The target is phosphoesterase HXTX: MGTVTIGVSIAVPEPHGTLLQQRRAAFGDAAAHGIPTHVTLLPPTEVEAADLPAIEAHLIEVAESGRPFPMRLSGTGTFRPLSPVVYVRVAEGADACTWLQKQIRDGSGPVARELLFPYHPHVTVAHGIEEEAMDRAFESLADYEAEWPCMSFALYEQGEDAVWRKLRDFAFGAPVVPQPRKGRGERREKPQTTVS

The starting nanobody, numbered sequentially along its chain, is: QVQLQESGGGLVQAGGSLRLSCTTSGFTSSIAFISWFRQAPGEEREFVGRIFGIDGSVRYADSVKGRFTISRDNAKNTFYLQMNSLKTEDTAVYYCAATIGMGWGTYWGQGTQVTVSS

This is the structural model for those sequences.
């Protein structure tokens, strides 16, 4: 049993996911069709295939500790000149993404990992293309807006054809009702239910 | 603009050696890893080996372990696949691919033909 390449991300839902993927391809980013539109929580990481069960168990625990949150994308940014990336900005939900990525990379967990620079949630729409095309990406999506309730994140694996395919969704925990201690069976007048 | 170009392919007798090169351009220090793949006619693309950009560690497919070596020359932005003790079943088009962390893009070279004659 060898190694696999994984990633963890929040999928951008339809119709925005397909629309932004098509825009990325149209700007000239040849990699666009190999990856669904997403906000990264764990960048591409090589792991032993034998470790996948432990990784999935960890992701279940992280998701169960999280709660649904509003995600809003608004306008464009760029990491140039440091990195040749144009992206759509995460205007709402960035703190939740930051928390999630920290939990996923936890130093005591099965995918502990250092990052080369501070985490900054974003949706890549152009990478490493000609400067004029980068400018077109920045300008043509400058008024882009999308919003949805983020209910989950997903684990992806990169195939031998370099295409990223979802292995599993991980739904966030239900909003917390006040929970009595474990001898604590109290019920609220209006209990909350599981959200997935 | 991001580009990868393979070179060094050709015809070689079984038992011989070749060194393939993959020259990268338009990448900053954003490469997570470089992979080598190969595809024989009528076959699926097959993983050969991978070098990680952060620590330089390398992993190989079992079919090439001990015969192939991946290395890099950072000054030339070039990655190498040294192929020794070549067999006729190593005949394929060889590709390099770079996977980056930002937006999970994978970028491919055009491929270079390696033909091993008996």
């Amino acid at each position: 049993m060898g190694t696999v390449t994984i990633g963890v991300s929040i999928a951008v839902p339809e119709p925005h996911g397909t629309l932004l993927q098509q825009r990325r391809a149209a700007f000239g980013d040849a990699a666009a069709h190999g990856i669904p539109t997403h906000v990264t929580l764990l960048p591409p990481t090589e792991v032993e295939a034998a470790d996948l069960p432990a990784i999935e168990a960890h992701l279940i625990e992280v998701a169960e500790s999280g709660r649904p949150f509003p995600m809003r994308l608004s306008g464009t940014g760029t990491f140039r000149p440091l990195s040749p990336v144009v992206y759509v900005r995460v205007a709402e939900g960035a703190d939740a993404c930051t928390w999630l990525q920290k939990q996923i990379r936890d130093g005591s967990g099965p995918v502990a990992r250092e990052l080369l620079f501070p985490y900054h949630p974003h949706v890549t729409v152009a990478h490493g293309i000609e400067e004029e095309a980068m400018d077109r990406a920045f300008e043509s999506l400058a008024d882009y807006e999308a919003e949805w309730p983020c209910m989950s994140f997903a684990l992806y694996e990169q195939g031998e054809d370099a295409v990223w395919r979802k292995l599993r969704d991980f739904a966030f925990g239900a909003p917390v009702v006040p929970q009595p201690r474990k001898g604590r069976g109290e019920r609220r007048e209006k209990p909350q239910t599981t959200v997935s | 603009q991001v580009q990868l170009q393979e070179s060094g392919g050709g015809l070689v007798q079984a038992g011989g050696s070749l060194r393939l090169s993959c020259t990268t351009s338009g990448f900053t220090s954003s490469i997570a890893f470089i992979s080598w793949f190969r595809q024989a006619p009528g076959e699926e693309r097959e993983f050969v080996g991978r070098i990680f950009g952060i620590d330089g560690s390398v992993r190989y497919a079992d079919s090439v372990k001990g015969r192939f070596t991946i290395s890099r020359d950072n000054a030339k932005n070039t990655f190498y696949l040294q192929m020794n003790s070549l067999k006729t079943e190593d005949t394929a088009v060889y590709y390099c691919a770079a996977t980056i962390g930002m937006g999970w893009g994978t970028y491919w070279g055009q491929g270079t033909q390696v033909t091993v004659s008996s």

All structures here are computer models, and every effect on binding is predicted from them rather than measured.

Problem: What happens when the binder takes R59S in CDR2 and G103W in CDR3?

Solution: The pair is predicted to be severely damaging, leaving no reliable pose. Binder R59 had touched target T3 and formed a salt bridge with E48, while the backbone of G103 hydrogen-bonded to target R24. Lost charge or added bulk could be responsible, and the start remains the working design.

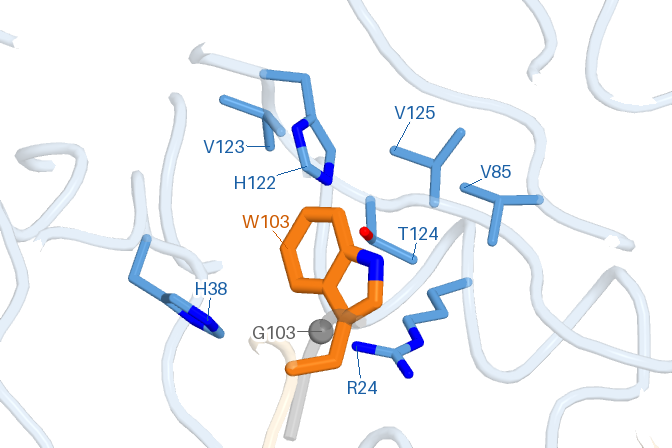
G103W overlaid on the earlier pose near target R24, H38 and T124, with the old residue gray, the new orange and the target blue. The close-ups each come from a single predicted structure, whose polar contacts are dashed; the text goes by what most predictions agree on, which may be fewer bonds.

Problem: How does W104R in CDR3 fare?

Solution: It is a far poorer predicted binder, with no dependable placement. Binder W104 nestles among target G7, V8, S9, I35, H38, T40, P44, Y156 and W164, hydrogen-bonding to T40 and, through backbone, to W164. Flexible, charged arginine probably cannot fill this pocket as a flat indole does.

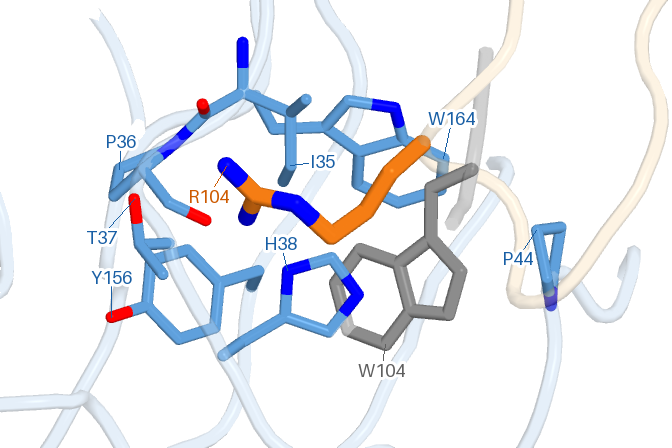
W104R overlaid on the earlier pose among target I35, H38, Y156 and W164.

Problem: What about two CDR3 mutations, T99K and Y107H?

Solution: They are predicted to destabilize the complex greatly, and no clear pose emerges. Binder T99 had rested on target P44, while Y107 lay against target A31 and hydrogen-bonded to D29 and H127. Lysine may be too long, or histidine too short.

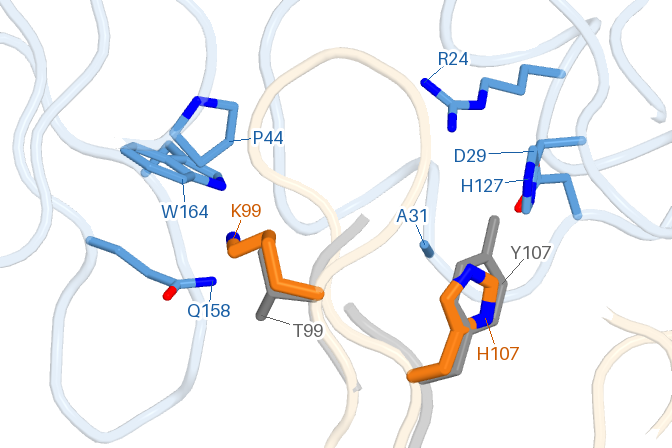
T99K and Y107H on the earlier pose near target D29, P44 and H127.

Problem: Where does R50V in CDR2, combined with W104F, rank?

Solution: This variant is a much poorer predicted binder and cannot be placed reliably. Valine cannot reproduce binder R50's hydrogen bond to target T5 or its salt bridge with E46. Phenylalanine stays aromatic but is smaller than tryptophan and offers target T40 no side-chain hydrogen bond.

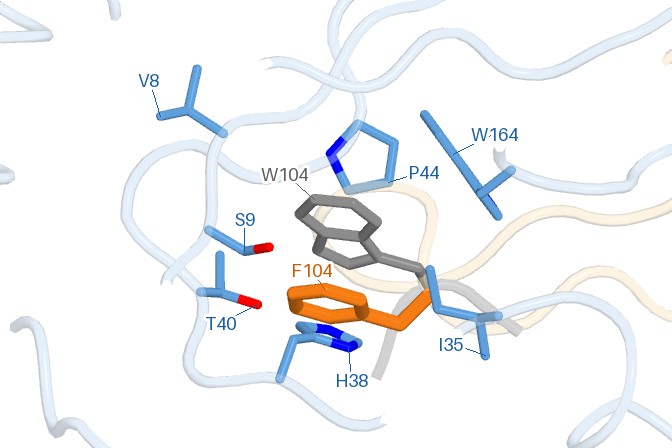
W104F on the earlier pose among target H38, T40 and W164.

Problem: What does R59Q do alone?

Solution: Heavy damage is predicted, with no trustworthy pose. Glutamine is polar but neutral, so it cannot keep the salt bridge with target E48. This single mutation suggests that arginine's charge or reach matters here.

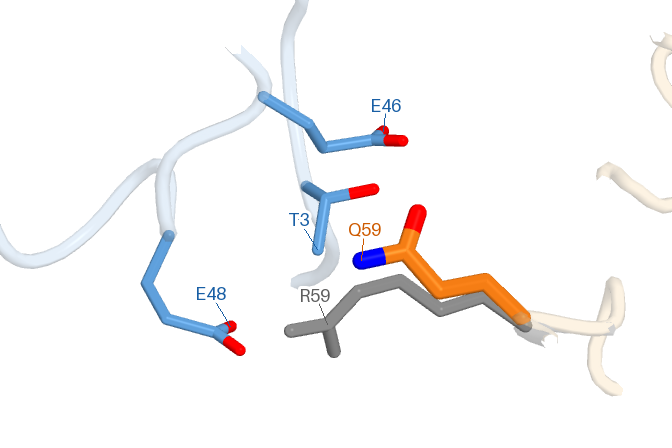
R59Q on the earlier pose beside target T3, E46 and E48.

Problem: How does the complex respond to G103D?

Solution: The mutation is predicted to be advantageous and enters the working design. Where glycine offered a backbone hydrogen bond, aspartate forms a salt bridge with target R24 and fits against T124 and H127. These gains apparently outweigh the nearby negative charge of target D29 and binder W104's lost contact with target I35.

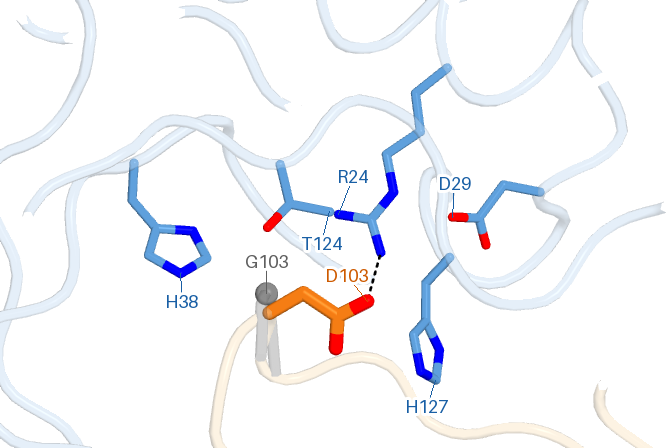
G103D beside target R24, D29, T124 and H127.

Problem: What follows from S29E in CDR1 together with Y107N?

Solution: The variant is a poorer predicted binder. Binder S29 only grazed the target, whereas E29 hydrogen-bonds to target S83 and H127. However, N107 gives up tyrosine's bonds to target D29 and H127, and binder V2, R50 and M102 each lose a contact. The losses seem to exceed the gain.

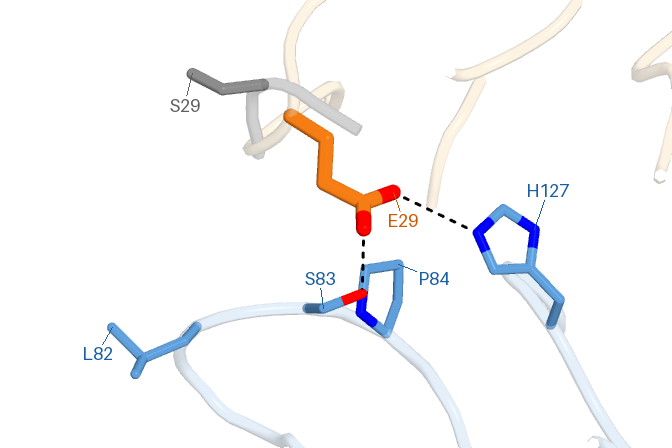
S29E near target S83, P84 and H127.

Problem: What if W104F is paired with G105M next door?

Solution: Strong destabilization is predicted, without a settled pose. Phenylalanine again removes the indole from its pocket. Binder G105 only brushed target A31 and I35, and methionine may crowd them, though the two effects cannot be separated.

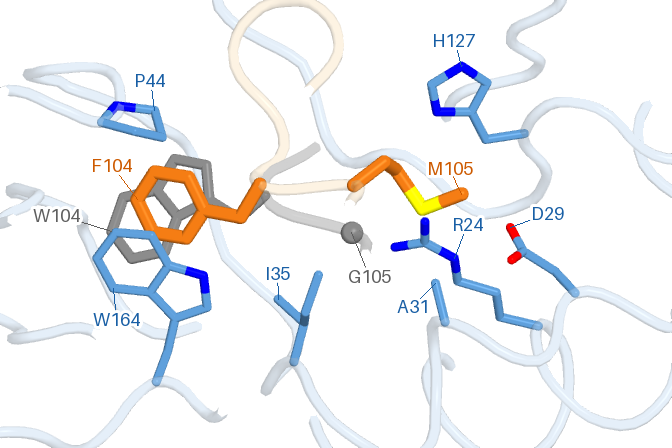
W104F and G105M near target A31, I35 and W164.

Problem: How does D103I compare with the working design?

Solution: It is a far poorer predicted binder, of uncertain placement. Isoleucine cannot pair with target R24 as aspartate does. Since uncharged glycine supports a pose, branched, nonpolar bulk probably adds a penalty of its own.

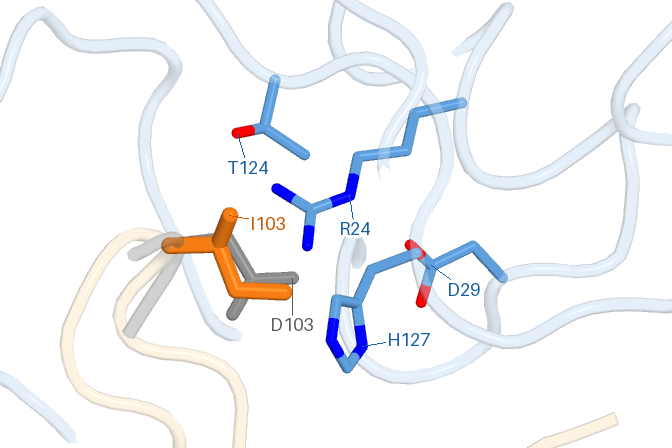
D103I beside target R24, T124 and H127.

Problem: What comes of F33L in CDR1 with G101S in CDR3?

Solution: The pair is predicted to stabilize the complex greatly, and both are carried forward. Leucine keeps phenylalanine's contact with target T5, and serine, like glycine, only skims target P43 and P44. New hydrogen bonds appear elsewhere, from binder S57 to target E46 and binder T99 to target Q158. The benefit may be indirect, and neither mutation can claim it alone.

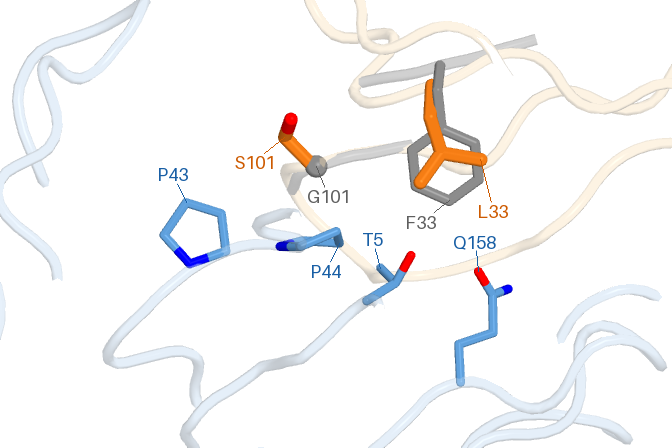
F33L and G101S near target T5, P43, P44 and Q158.

Problem: What is the effect of D103E with W104N?

Solution: The predicted effect is very damaging, and no convincing pose remains. Glutamate keeps the charge that suits target R24, although it reaches farther. Asparagine would leave much of the tryptophan pocket empty, making it the likelier cause.

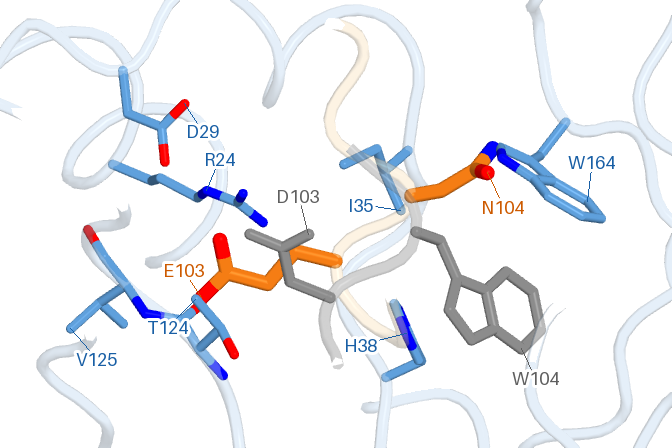
D103E and W104N on the earlier pose near target R24, H38 and W164.

Problem: How do G53R and V58T, both in CDR2, perform?

Solution: They give a better predicted binder, which becomes the working design. Neither position touches the target steadily before or after, so direct contacts do not explain the result. Nearby, binder R50 gains hydrogen bonds to target T3 and binder F52 reaches target P44, perhaps because the loop settles differently.

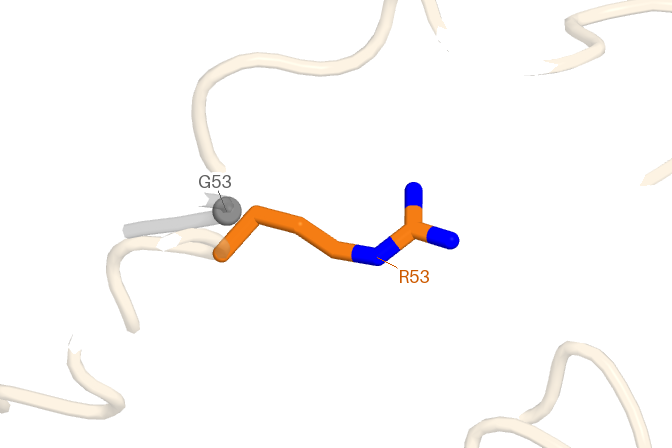
G53R, with no target residue near enough to draw.

Problem: What do T99N and G105A do to the complex?

Solution: They are predicted to destabilize it sharply. Asparagine loses threonine's hydrogen bond to target Q158, while alanine, like glycine, hardly meets target A31 and I35. The binder shifts, gaining contacts with target P84 and P43 but losing some with G128, T5 and T3.

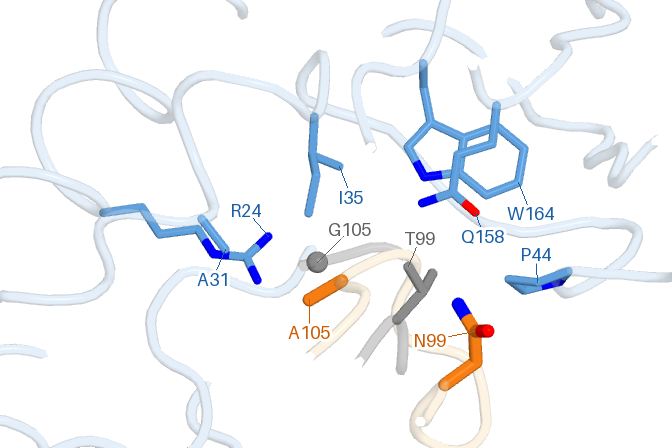
T99N and G105A near target A31, I35, P44 and Q158.

Problem: And T99Q by itself?

Solution: This too is predicted to be highly damaging. Glutamine merely grazes target P44, and the bond to Q158 disappears, as do binder L33's contact with target T5 and binder R50's bonds to target T3. Both amides miss Q158, suggesting that threonine's shape matters beyond its polarity.

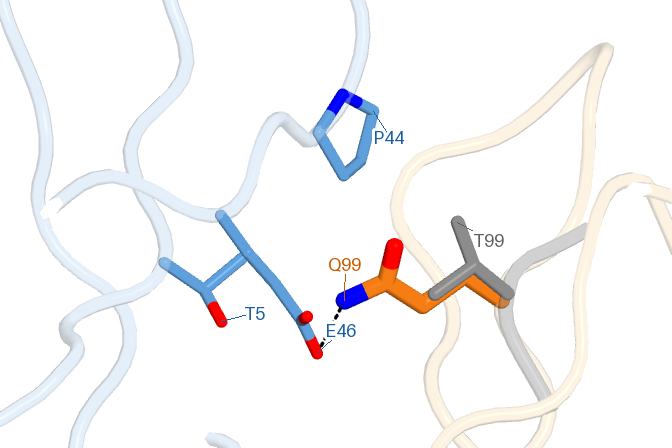
T99Q near target T5, P44 and E46, with the old binder laid onto the new pose.

Problem: How does F52H in CDR2 work out alongside T106W in CDR3?

Solution: The result is a much poorer predicted binder with no assured pose. Binder F52 had covered target T5, P44, T45 and E46, while T106 hydrogen-bonded to target Q158 and touched A162. Histidine offers less nonpolar surface, and tryptophan may not fit threonine's space.

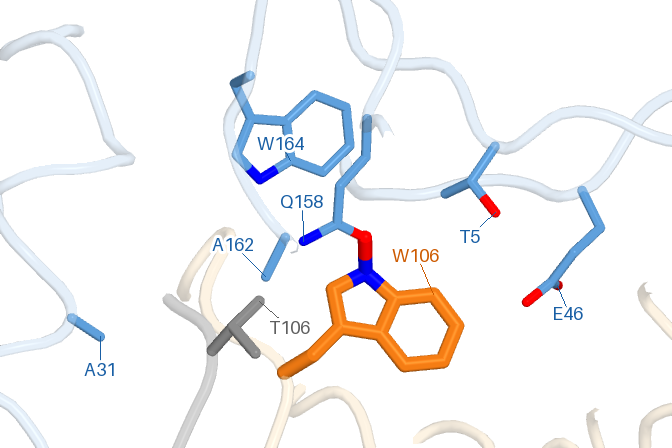
T106W near target Q158, A162 and W164.

Problem: What difference does one hydroxyl make, in F52Y?

Solution: It is predicted to be strongly damaging. Of phenylalanine's target partners, tyrosine retains only E46. Binder F27 picks up target S83 and P84, but binder R50 loses its bonds to target T3, and V2 its packing against target G128. The hydroxyl plausibly forces the ring from its seat.

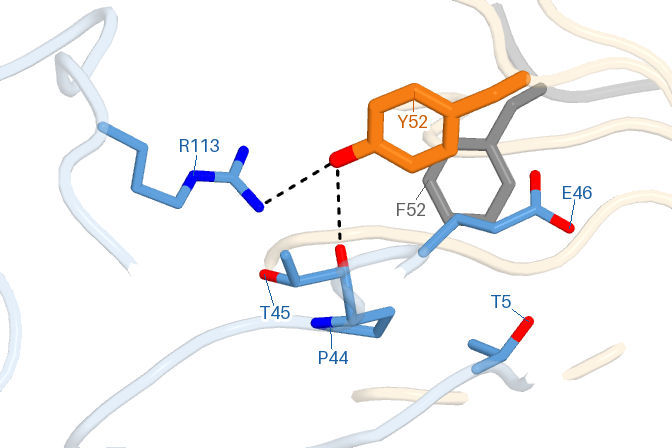
F52Y beside target T5, P44, T45 and E46.

Problem: What happens with T106Y and Y107D?

Solution: Predicted binding is far poorer, with no credible pose, so neither is kept. Tyrosine may be too large beside target Q158. Binder Y107 had hydrogen-bonded to target R24, D29 and H127, and aspartate removes its ring while bringing a like charge toward D29.

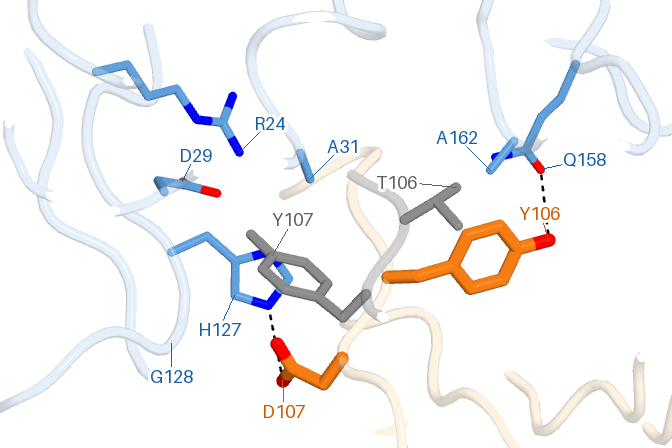
T106Y and Y107D near target R24, D29, H127 and Q158.

The best design, a far better predicted binder than the start, carries F33L, G53R, V58T, G101S and G103D: QVQLQESGGGLVQAGGSLRLSCTTSGFTSSIALISWFRQAPGEEREFVGRIFRIDGSTRYADSVKGRFTISRDNAKNTFYLQMNSLKTEDTAVYYCAATISMDWGTYWGQGTQVTVSS

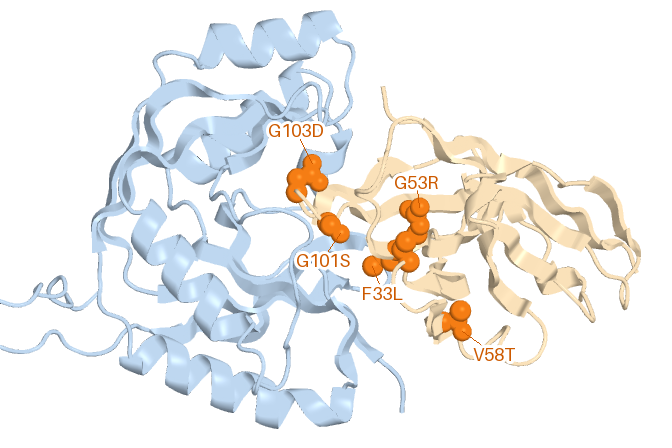
The final complex, with the target pale blue, the binder pale orange and side chains changed from the start as orange spheres.

Against this target, the predictions favor an interface built around CDR3. The binder does best with tryptophan at 104 filling the pocket around target H38, T40 and W164, aspartate at 103 pairing with target R24, and tyrosine at 107 linking target R24, D29 and H127. Compact threonines at 99 and 106 hydrogen-bond to target Q158.

In CDR2, they favor phenylalanine at 52 against target P44 and its neighbors, and arginines at 50 and 59. Both arginines bond to target T3 in the final model, where R59 now pairs with target E160. F33L with G101S, and G53R with V58T, are supported only as pairs.

The predictions argue against amides at binder position 99, a ring hydroxyl at 52, lost charge at 59, nonpolar bulk at 103 and replacing W104. With less certainty, since these mutations come only in combination, they also discourage enlarging 105 or 106 and shortening 50 or 107.